A binder for this site has to cover a greasy helical surface, rich in leucine, valine and aromatic side chains, while also satisfying the polar and charged groups beside it. The target is a nuclear transport factor 2 family protein from an unclassified Marinobacter, and the binder is a 92-residue helical minibinder. All structures and outcomes here come from a prediction model, and real binding may differ.

Target sequence: MTVHSFNGHDATTNQQLSLLQEFMNLFNTIQAKRIGPLDAVYHPDVKFQDPFVTIQTRPELARYLEAAYHNVLSCRFQFGDPVLSGNAAYLPWLMTVCHKRLRGGDPIVVEGVSYLRDCDGRIIWHRDYFDAGQLVYENIPVLGAVVRWLRRHAG

Starting binder: DDDSDEELDGDVKFLLAQLEQTAKEFIAALGESSDDPDDKALFEDAAEKLDERIEELKEDKEEGADLNLTRAIVRFLIRRLQKLIRALRRRQ

Computed backbone of the complex, before any changes:
């Protein structure tokens, strides 16, 4: 029984892993029109960035997430193993999302990484890296057809 | 906050006008790119679906439900169409 593996390690690392678990739980419980409490996960002064926006402060992040998930029919993250360095974490994920304004609600799979930095036991910097083109291309399949036509005629 | 929402709404309105202009250029570039009837059918279908999508984005803007996503989609489409226009024109 290895009941104390965390107790035998750096307490800061254990706190960081606990914060990451709360982060993952928060984003796997987001439903349309329902955002969990951000206070336990995010620092009040958090800066957030994704391919679409840069957001400053926790109240603004809450408003952004509420708007972003307004038309989401379902969203599920499969998180991979984080890579930790100091107060930073790289957390890979696979998101499966159904959004009524994208592909008529058909599932879209997006691979990405969250870069997270913590301060005082809460996330103060959050940047999501993913190919926004993958998301938007699937929204207009006919542009994909033109891209494929161009690739065939690249010579 | 009301001022911020109004600014975002104005940004999206401006970008939708830019998207419409860019779409006209894209459709013109498609028409110039091939005389092959199968290609023309593909391009006509693409143009029709692009116009339908632009009308949907205008409706989304009027509903105001997720203006940040709408803005992101419109900005991304403009950039992708411009890139495609350049690629289509280089073949001539």
């Amino acid at each position: 029984m290895t009941v104390h593996s965390f107790n035998g390690h750096d307490a800061t690392t254990n706190q960081q892993l606990s914060l990451l678990q709360e982060f993952m739980n928060l984003f796997n419980t987001i439903q349309a029109k329902r955002i969990g409490p951000l206070d336990a996960v995010y620092h009040p002064d958090v800066k957030f960035q994704d391919p679409f926006v840069t957001i400053q402060t926790r109240p603004e992040l809450a408003r952004y997430l509420e708007a972003a998930y307004h038309n989401v029919l379902s969203c599920r993250f499969q998180f991979g193993d984080p890579v930790l360095s100091g107060n930073a974490a790289y957390l890979p994920w696979l998101m499966t999302v159904c959004h009524k304004r994208l592909r008529g609600g058909d599932p879209i799979v997006v691979e990405g990484v969250s870069y997270l930095r913590d301060c005082d036991g809460r996330i103060i910097w959050h940047r999501d890296y993913f190919d926004a083109g993958q998301l938007v291309y699937e929204n207009i399949p006919v542009l994909g057809a033109v891209v494929r036509w161009l690739r065939r005629h690249a010579g | 906050d009301d001022d911020s929402d109004e600014e975002l709404d104005g940004d999206v309105k401006f970008l939708l006008a830019q998207l419409e202009q860019t779409a006209k250029e894209f459709i013109a570039a498609l028409g110039e790119s091939s005389d092959d009837p199968d290609d023309k059918a593909l391009f006509e279908d693409a143009a029709e679906k692009l116009d339908e999508r632009i009308e949907e984005l205008k409706e989304d803007k009027e509903e105001g439900a997720d203006l940040n996503l709408t803005r992101a989609i419109v900005r991304f489409l403009i950039r992708r169409l411009q890139k495609l226009i350049r690629a289509l024109r280089r073949r001539q």

Each round changes the current lead, at first the starting binder, and is compared with it.

## Round 1: R71F

The binder's Arg71, in helix 3, only grazes the target's Val53. With phenylalanine there, predicted binding is sharply reduced, and the model cannot place the binder reliably. So slight a contact does not explain the loss.

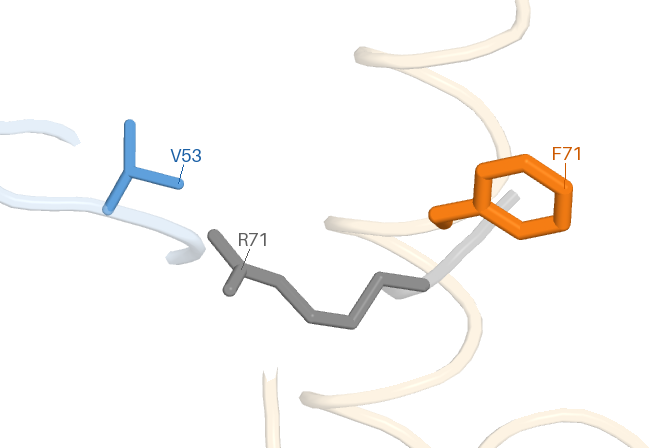
R71F beside the target's Val53, with the old side chain gray, the new one orange and target residues blue. In every panel, a dashed line is a polar contact in that particular model; only those that persist from model to model count as bonds in the text.

## Round 2: A65S

Ala65, in the binder loop before helix 3, rests against the target's His70. Serine is strongly disfavored by the calculation. No dependable binding mode emerges to show why one added hydroxyl costs so much.

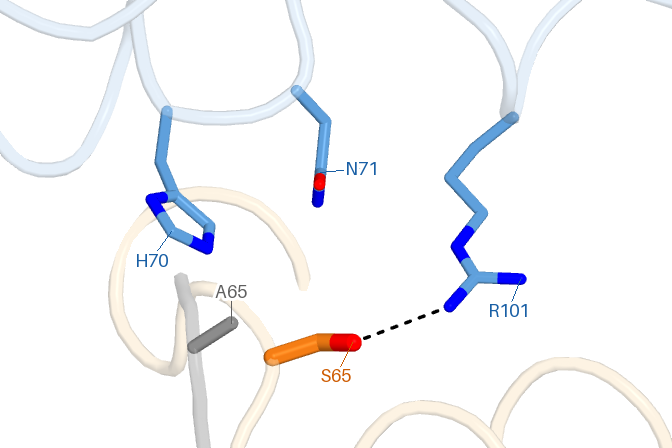
A65S with the target's His70, Asn71 and Arg101.

## Round 3: R53A and D60N

In binder helix 2, Arg53 hydrogen-bonds to the target's Asn139 and the backbone of its Arg101, while Asp60 forms a salt bridge with that arginine. Predicted binding falls steeply, and the binder's position becomes uncertain. Weakening this polar network is a plausible cause, though neither change is tested alone.

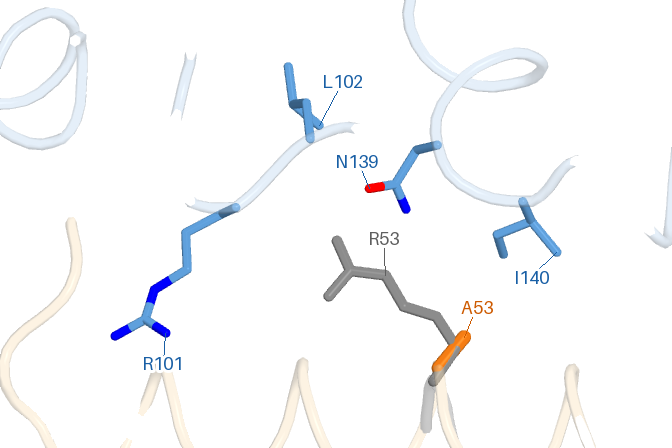
R53A, overlaid on the current lead's pose, with the target's Arg101, Leu102, Asn139 and Ile140.

## Round 4: F26I, D45S, D66E and L88A

The binder's Phe26 lies against the target's Leu143 and Val146, Asp66 against Ala67 and Ala68, and Leu88 against Trp149 and Leu150. Asp45 has no lasting partner. The combination is heavily disfavored and yields no reliable complex. Shrinking two hydrophobic side chains may leave the target's helix poorly covered.

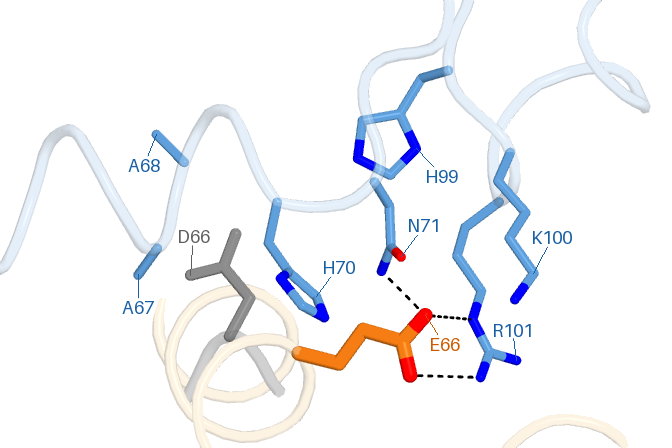
D66E near the target's Ala67, Ala68, Asn71 and His99.

## Round 5: A65L, D66I, F76N and L77M

The binder's Ala65 and Asp66 meet the target's His70, Ala67 and Ala68. In helix 3, Phe76 covers the target's Ala132, Gly133 and Val136, and Leu77 touches Ile140. Predicted binding is greatly reduced, with no settled arrangement to inspect. A greasier loop may suit its partly polar surroundings badly, but any of these changes could contribute.

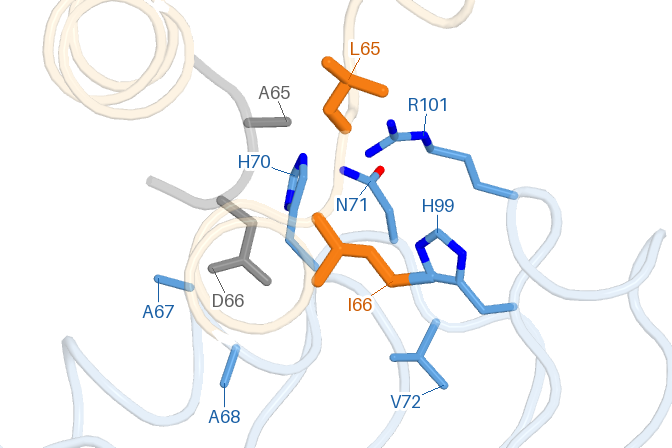
D66I and A65L near the target's Ala67, Ala68, His70 and Arg101.

## Round 6: R53V and A65H

These changes replace the binder's Arg53, which hydrogen-bonds to the target's Arg101 and Asn139, and Ala65, which touches His70. The calculation disfavors the pair and leaves the docking unresolved. Valine, like alanine, cannot make arginine's hydrogen bonds, although the histidine may also be responsible.

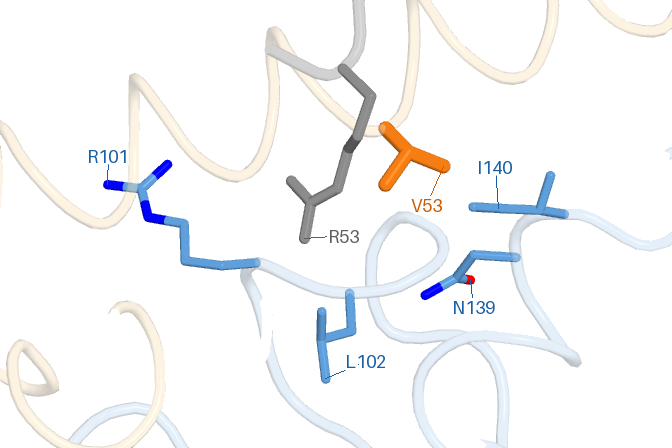
R53V with the target's Arg101, Leu102, Asn139 and Ile140.

## Round 7: L42F, A65D, F76E and R91V

The binder's Leu42 touches the target's Ala145, Ala65 touches His70, and Phe76 covers Ala132, Gly133 and Val136. Arg91 lies along the target's Trp149 and His153, hydrogen-bonding to the histidine's backbone. Predicted binding is improved, and this variant becomes the current lead.

Phe42 spreads across the target's Ala145, Val146 and Trp149. Asp65 hydrogen-bonds to His70 and Asn71 and forms a salt bridge with Arg101. Glu76 retains contact with Val136, while Val91 hardly reaches the target. Elsewhere, the binder's Arg71 gains a hydrogen bond to the backbone of the target's Phe52. The new charge pairing and broader packing are both plausible contributors.

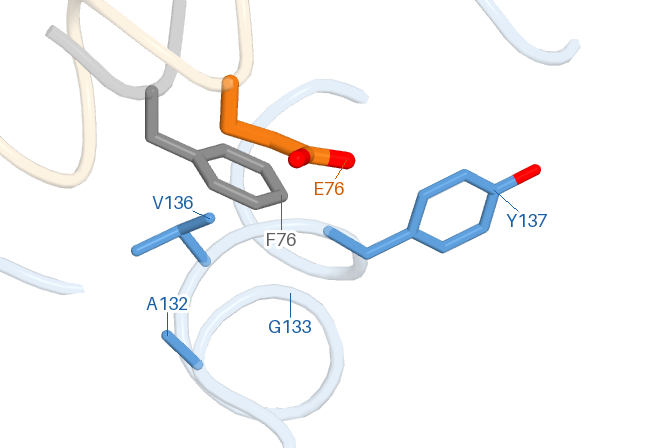
F76E with the target's Ala132, Gly133, Val136 and Tyr137.

## Round 8: N68D and I73T

In binder helix 3, Asn68 brushes the target's Phe52, Val53 and Tyr64, and Ile73 sits against Leu102 and Val136. Predicted binding drops a long way, and no trustworthy complex forms in the model. Both changes add polarity beside hydrophobic residues, which probably makes burial more costly.

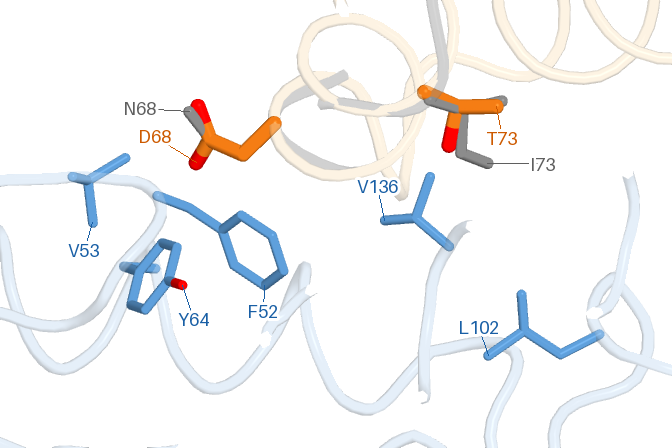
N68D and I73T with the target's Phe52, Val53, Tyr64, Leu102 and Val136.

## Round 9: D11E and R80I

The binder's Asp11 makes no steady contact, while Arg80, in helix 3, leans on the target's Tyr137 and Leu143. The calculation favors the pair, and both are carried forward.

Glu11 still has no partner. Ile80 nestles against the target's Val136 and Tyr137, and the binder's Leu77 now reaches Val136 too. Replacing a charge with a compact hydrocarbon on this greasy surface is the likelier source of the gain, though it is not isolated.

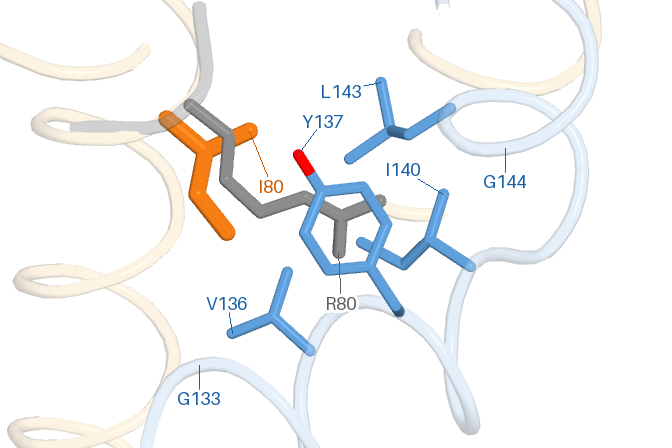
R80I among the target's Val136, Tyr137, Ile140 and Leu143.

## Round 10: D39N and A87S

The binder's Asp39, in helix 2, touches and hydrogen-bonds to the target's Trp149, and Ala87 in helix 3 touches Leu150. Predicted binding is much reduced. Both new residues keep those interactions, and only the binder's Ser34 loses touch with Trp149, so the contacts explain little. An amide may accept the tryptophan's hydrogen bond less well, or a hydroxyl may sit poorly against leucine.

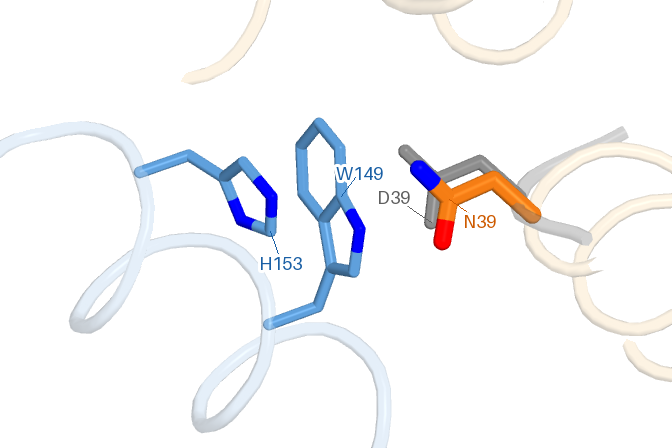
D39N beside the target's Trp149 and His153.

## Round 11: D39M and D65N

The binder's Asp39 hydrogen-bonds to the target's Trp149, while Asp65 engages His70, Asn71 and Arg101. This pair is strongly disfavored.

Met39 touches the tryptophan without a hydrogen bond. Asn65 hydrogen-bonds to His70 but loses Asn71 and the Arg101 salt bridge. The binder's Ser34 and Phe42 also slip off Trp149. Either lost carboxylate, or both, could account for the result.

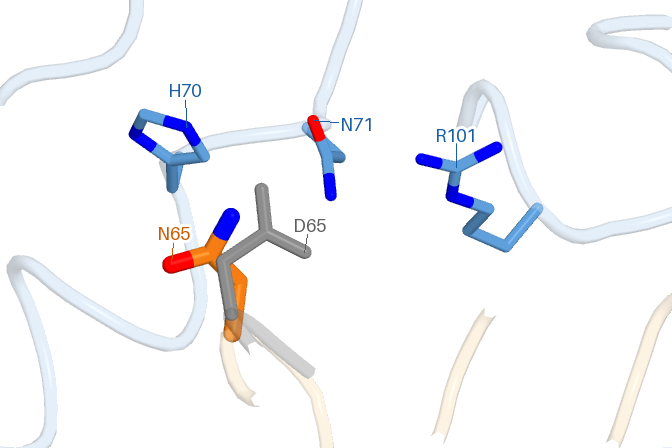
D65N with the target's His70, Asn71 and Arg101.

## Round 12: E76P

The binder's Glu76 lies against the target's Ala132 and Val136. Proline reduces predicted binding, even though it keeps both contacts and adds Phe52. Proline lacks the backbone NH needed within a helix, so strain in helix 3 may outweigh the extra packing.

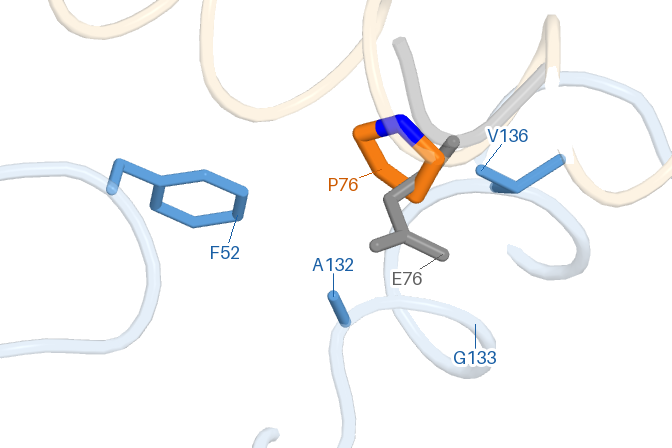
E76P with the target's Phe52, Ala132, Gly133 and Val136.

## Round 13: K49V and E76L

Lys49, in binder helix 2, rests on the target's Val142, and Glu76 on Ala132 and Val136. The calculation disfavors the changes by a wide margin and finds no convincing placement. Valine may be too short to replace lysine's contact, or leucine may fit poorly at 76. Hydrophobic neighbors evidently do not guarantee a predicted gain from hydrophobic changes.

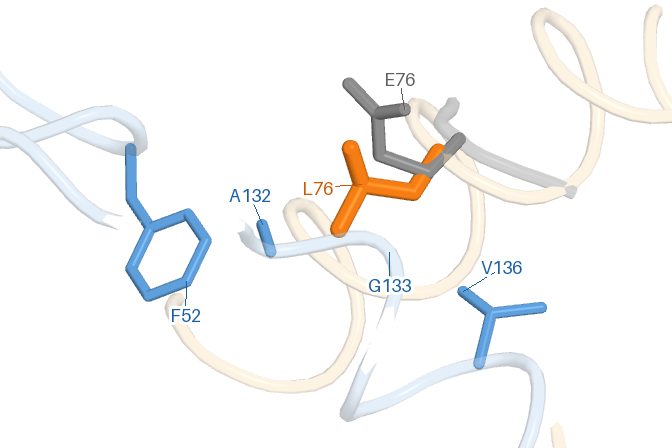
E76L with the target's Phe52, Ala132, Gly133 and Val136.

## Round 14: A72G

The binder's Ala72, in helix 3, presses against the target's Phe52. With glycine, predicted binding is improved, and the change joins the current lead.

Gly72 scarcely meets Phe52, but the binder's Glu76 now touches the target's Gly133 and hydrogen-bonds to its backbone. Removing the methyl may let the helix settle closer, repaying glycine's usual cost in helix stability.

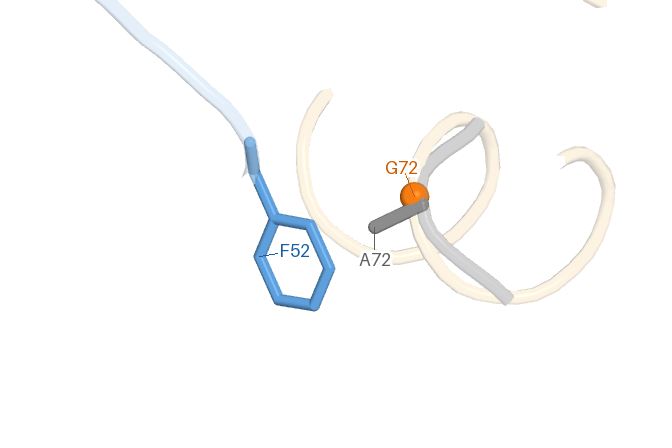
A72G beside the target's Phe52.

## Round 15: D1S and I73M

Asp1, at the binder's tip, skims the target's Arg63, and Ile73 now contacts Leu135. The pair is favored by the calculation and is kept.

Ser1 makes no lasting contact, whereas Met73 reaches the target's Leu102, Leu135, Val136 and Asn139. Its long, flexible side chain probably fills this mostly hydrophobic space better, though the two changes are not separated.

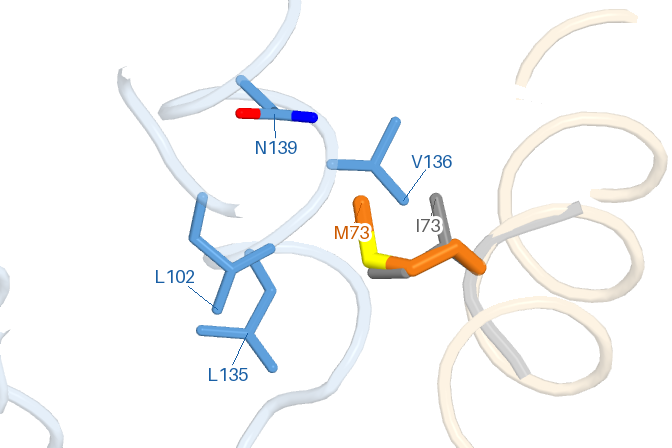
I73M among the target's Leu102, Leu135, Val136 and Asn139.

## Round 16: F42L

The binder's Phe42 spans the target's Ala145, Val146 and Trp149. Restoring leucine leaves predicted binding essentially unchanged, and the current lead keeps phenylalanine.

Leu42 touches only Trp149, while the binder's Phe26 and Ala46 pick up the target's Leu143 and Val142, perhaps compensating. The aromatic ring appears dispensable in this background.

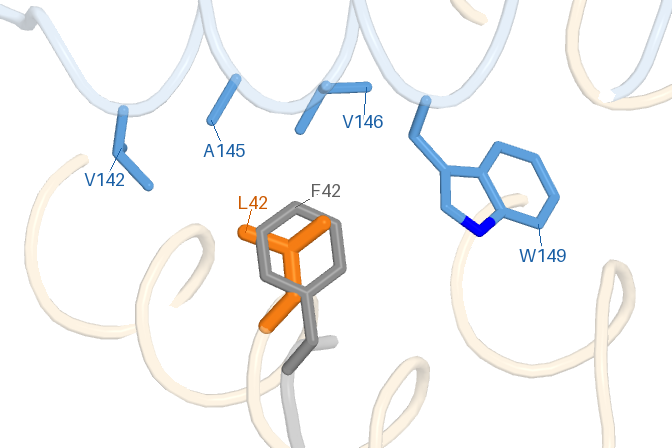
F42L with the target's Val142, Ala145, Val146 and Trp149.

## What the target wants

The best design comes from round 15 and carries D1S, D11E, L42F, A65D, A72G, I73M, F76E, R80I and R91V. Its interface is modelled with confidence, and its predicted binding is far better than the starting binder's.

Final binder: SDDSDEELDGEVKFLLAQLEQTAKEFIAALGESSDDPDDKAFFEDAAEKLDERIEELKEDKEEGDDLNLTRGMVRELIRILQKLIRALRRVQ

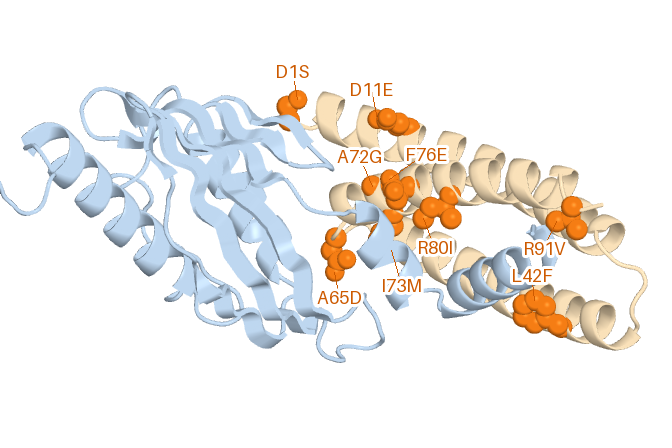
The final complex, with the target pale blue, the binder pale orange and side chains that differ from the start as orange spheres.

The predictions favor hydrophobic coverage of the target's helices. The binder's Met73, Leu77 and Ile80 surround the target's Val136, while Phe26 and Leu30 cover Val146. Phe43, Leu88 and either phenylalanine or leucine at 42 meet Trp149. Nearer the target's Phe52, the calculation prefers glycine to alanine at binder position 72, with Glu76 reaching the backbone of the target's Gly133.

Around that core, the favored designs use specific polar partners. The binder's Asp60, Glu63 and Asp65 pair with the target's Arg101, Asp39 hydrogen-bonds to Trp149, and Arg53 and Arg71 reach the backbone at Asn139 and Phe52, respectively.

The calculation disfavors phenylalanine at binder position 71, serine in place of Ala65 and proline at 76. On the weaker evidence of combined changes, it also argues against neutralizing the aspartates at 39, 60 and 65, shortening Arg53, or adding polarity at 68, 73 and 87.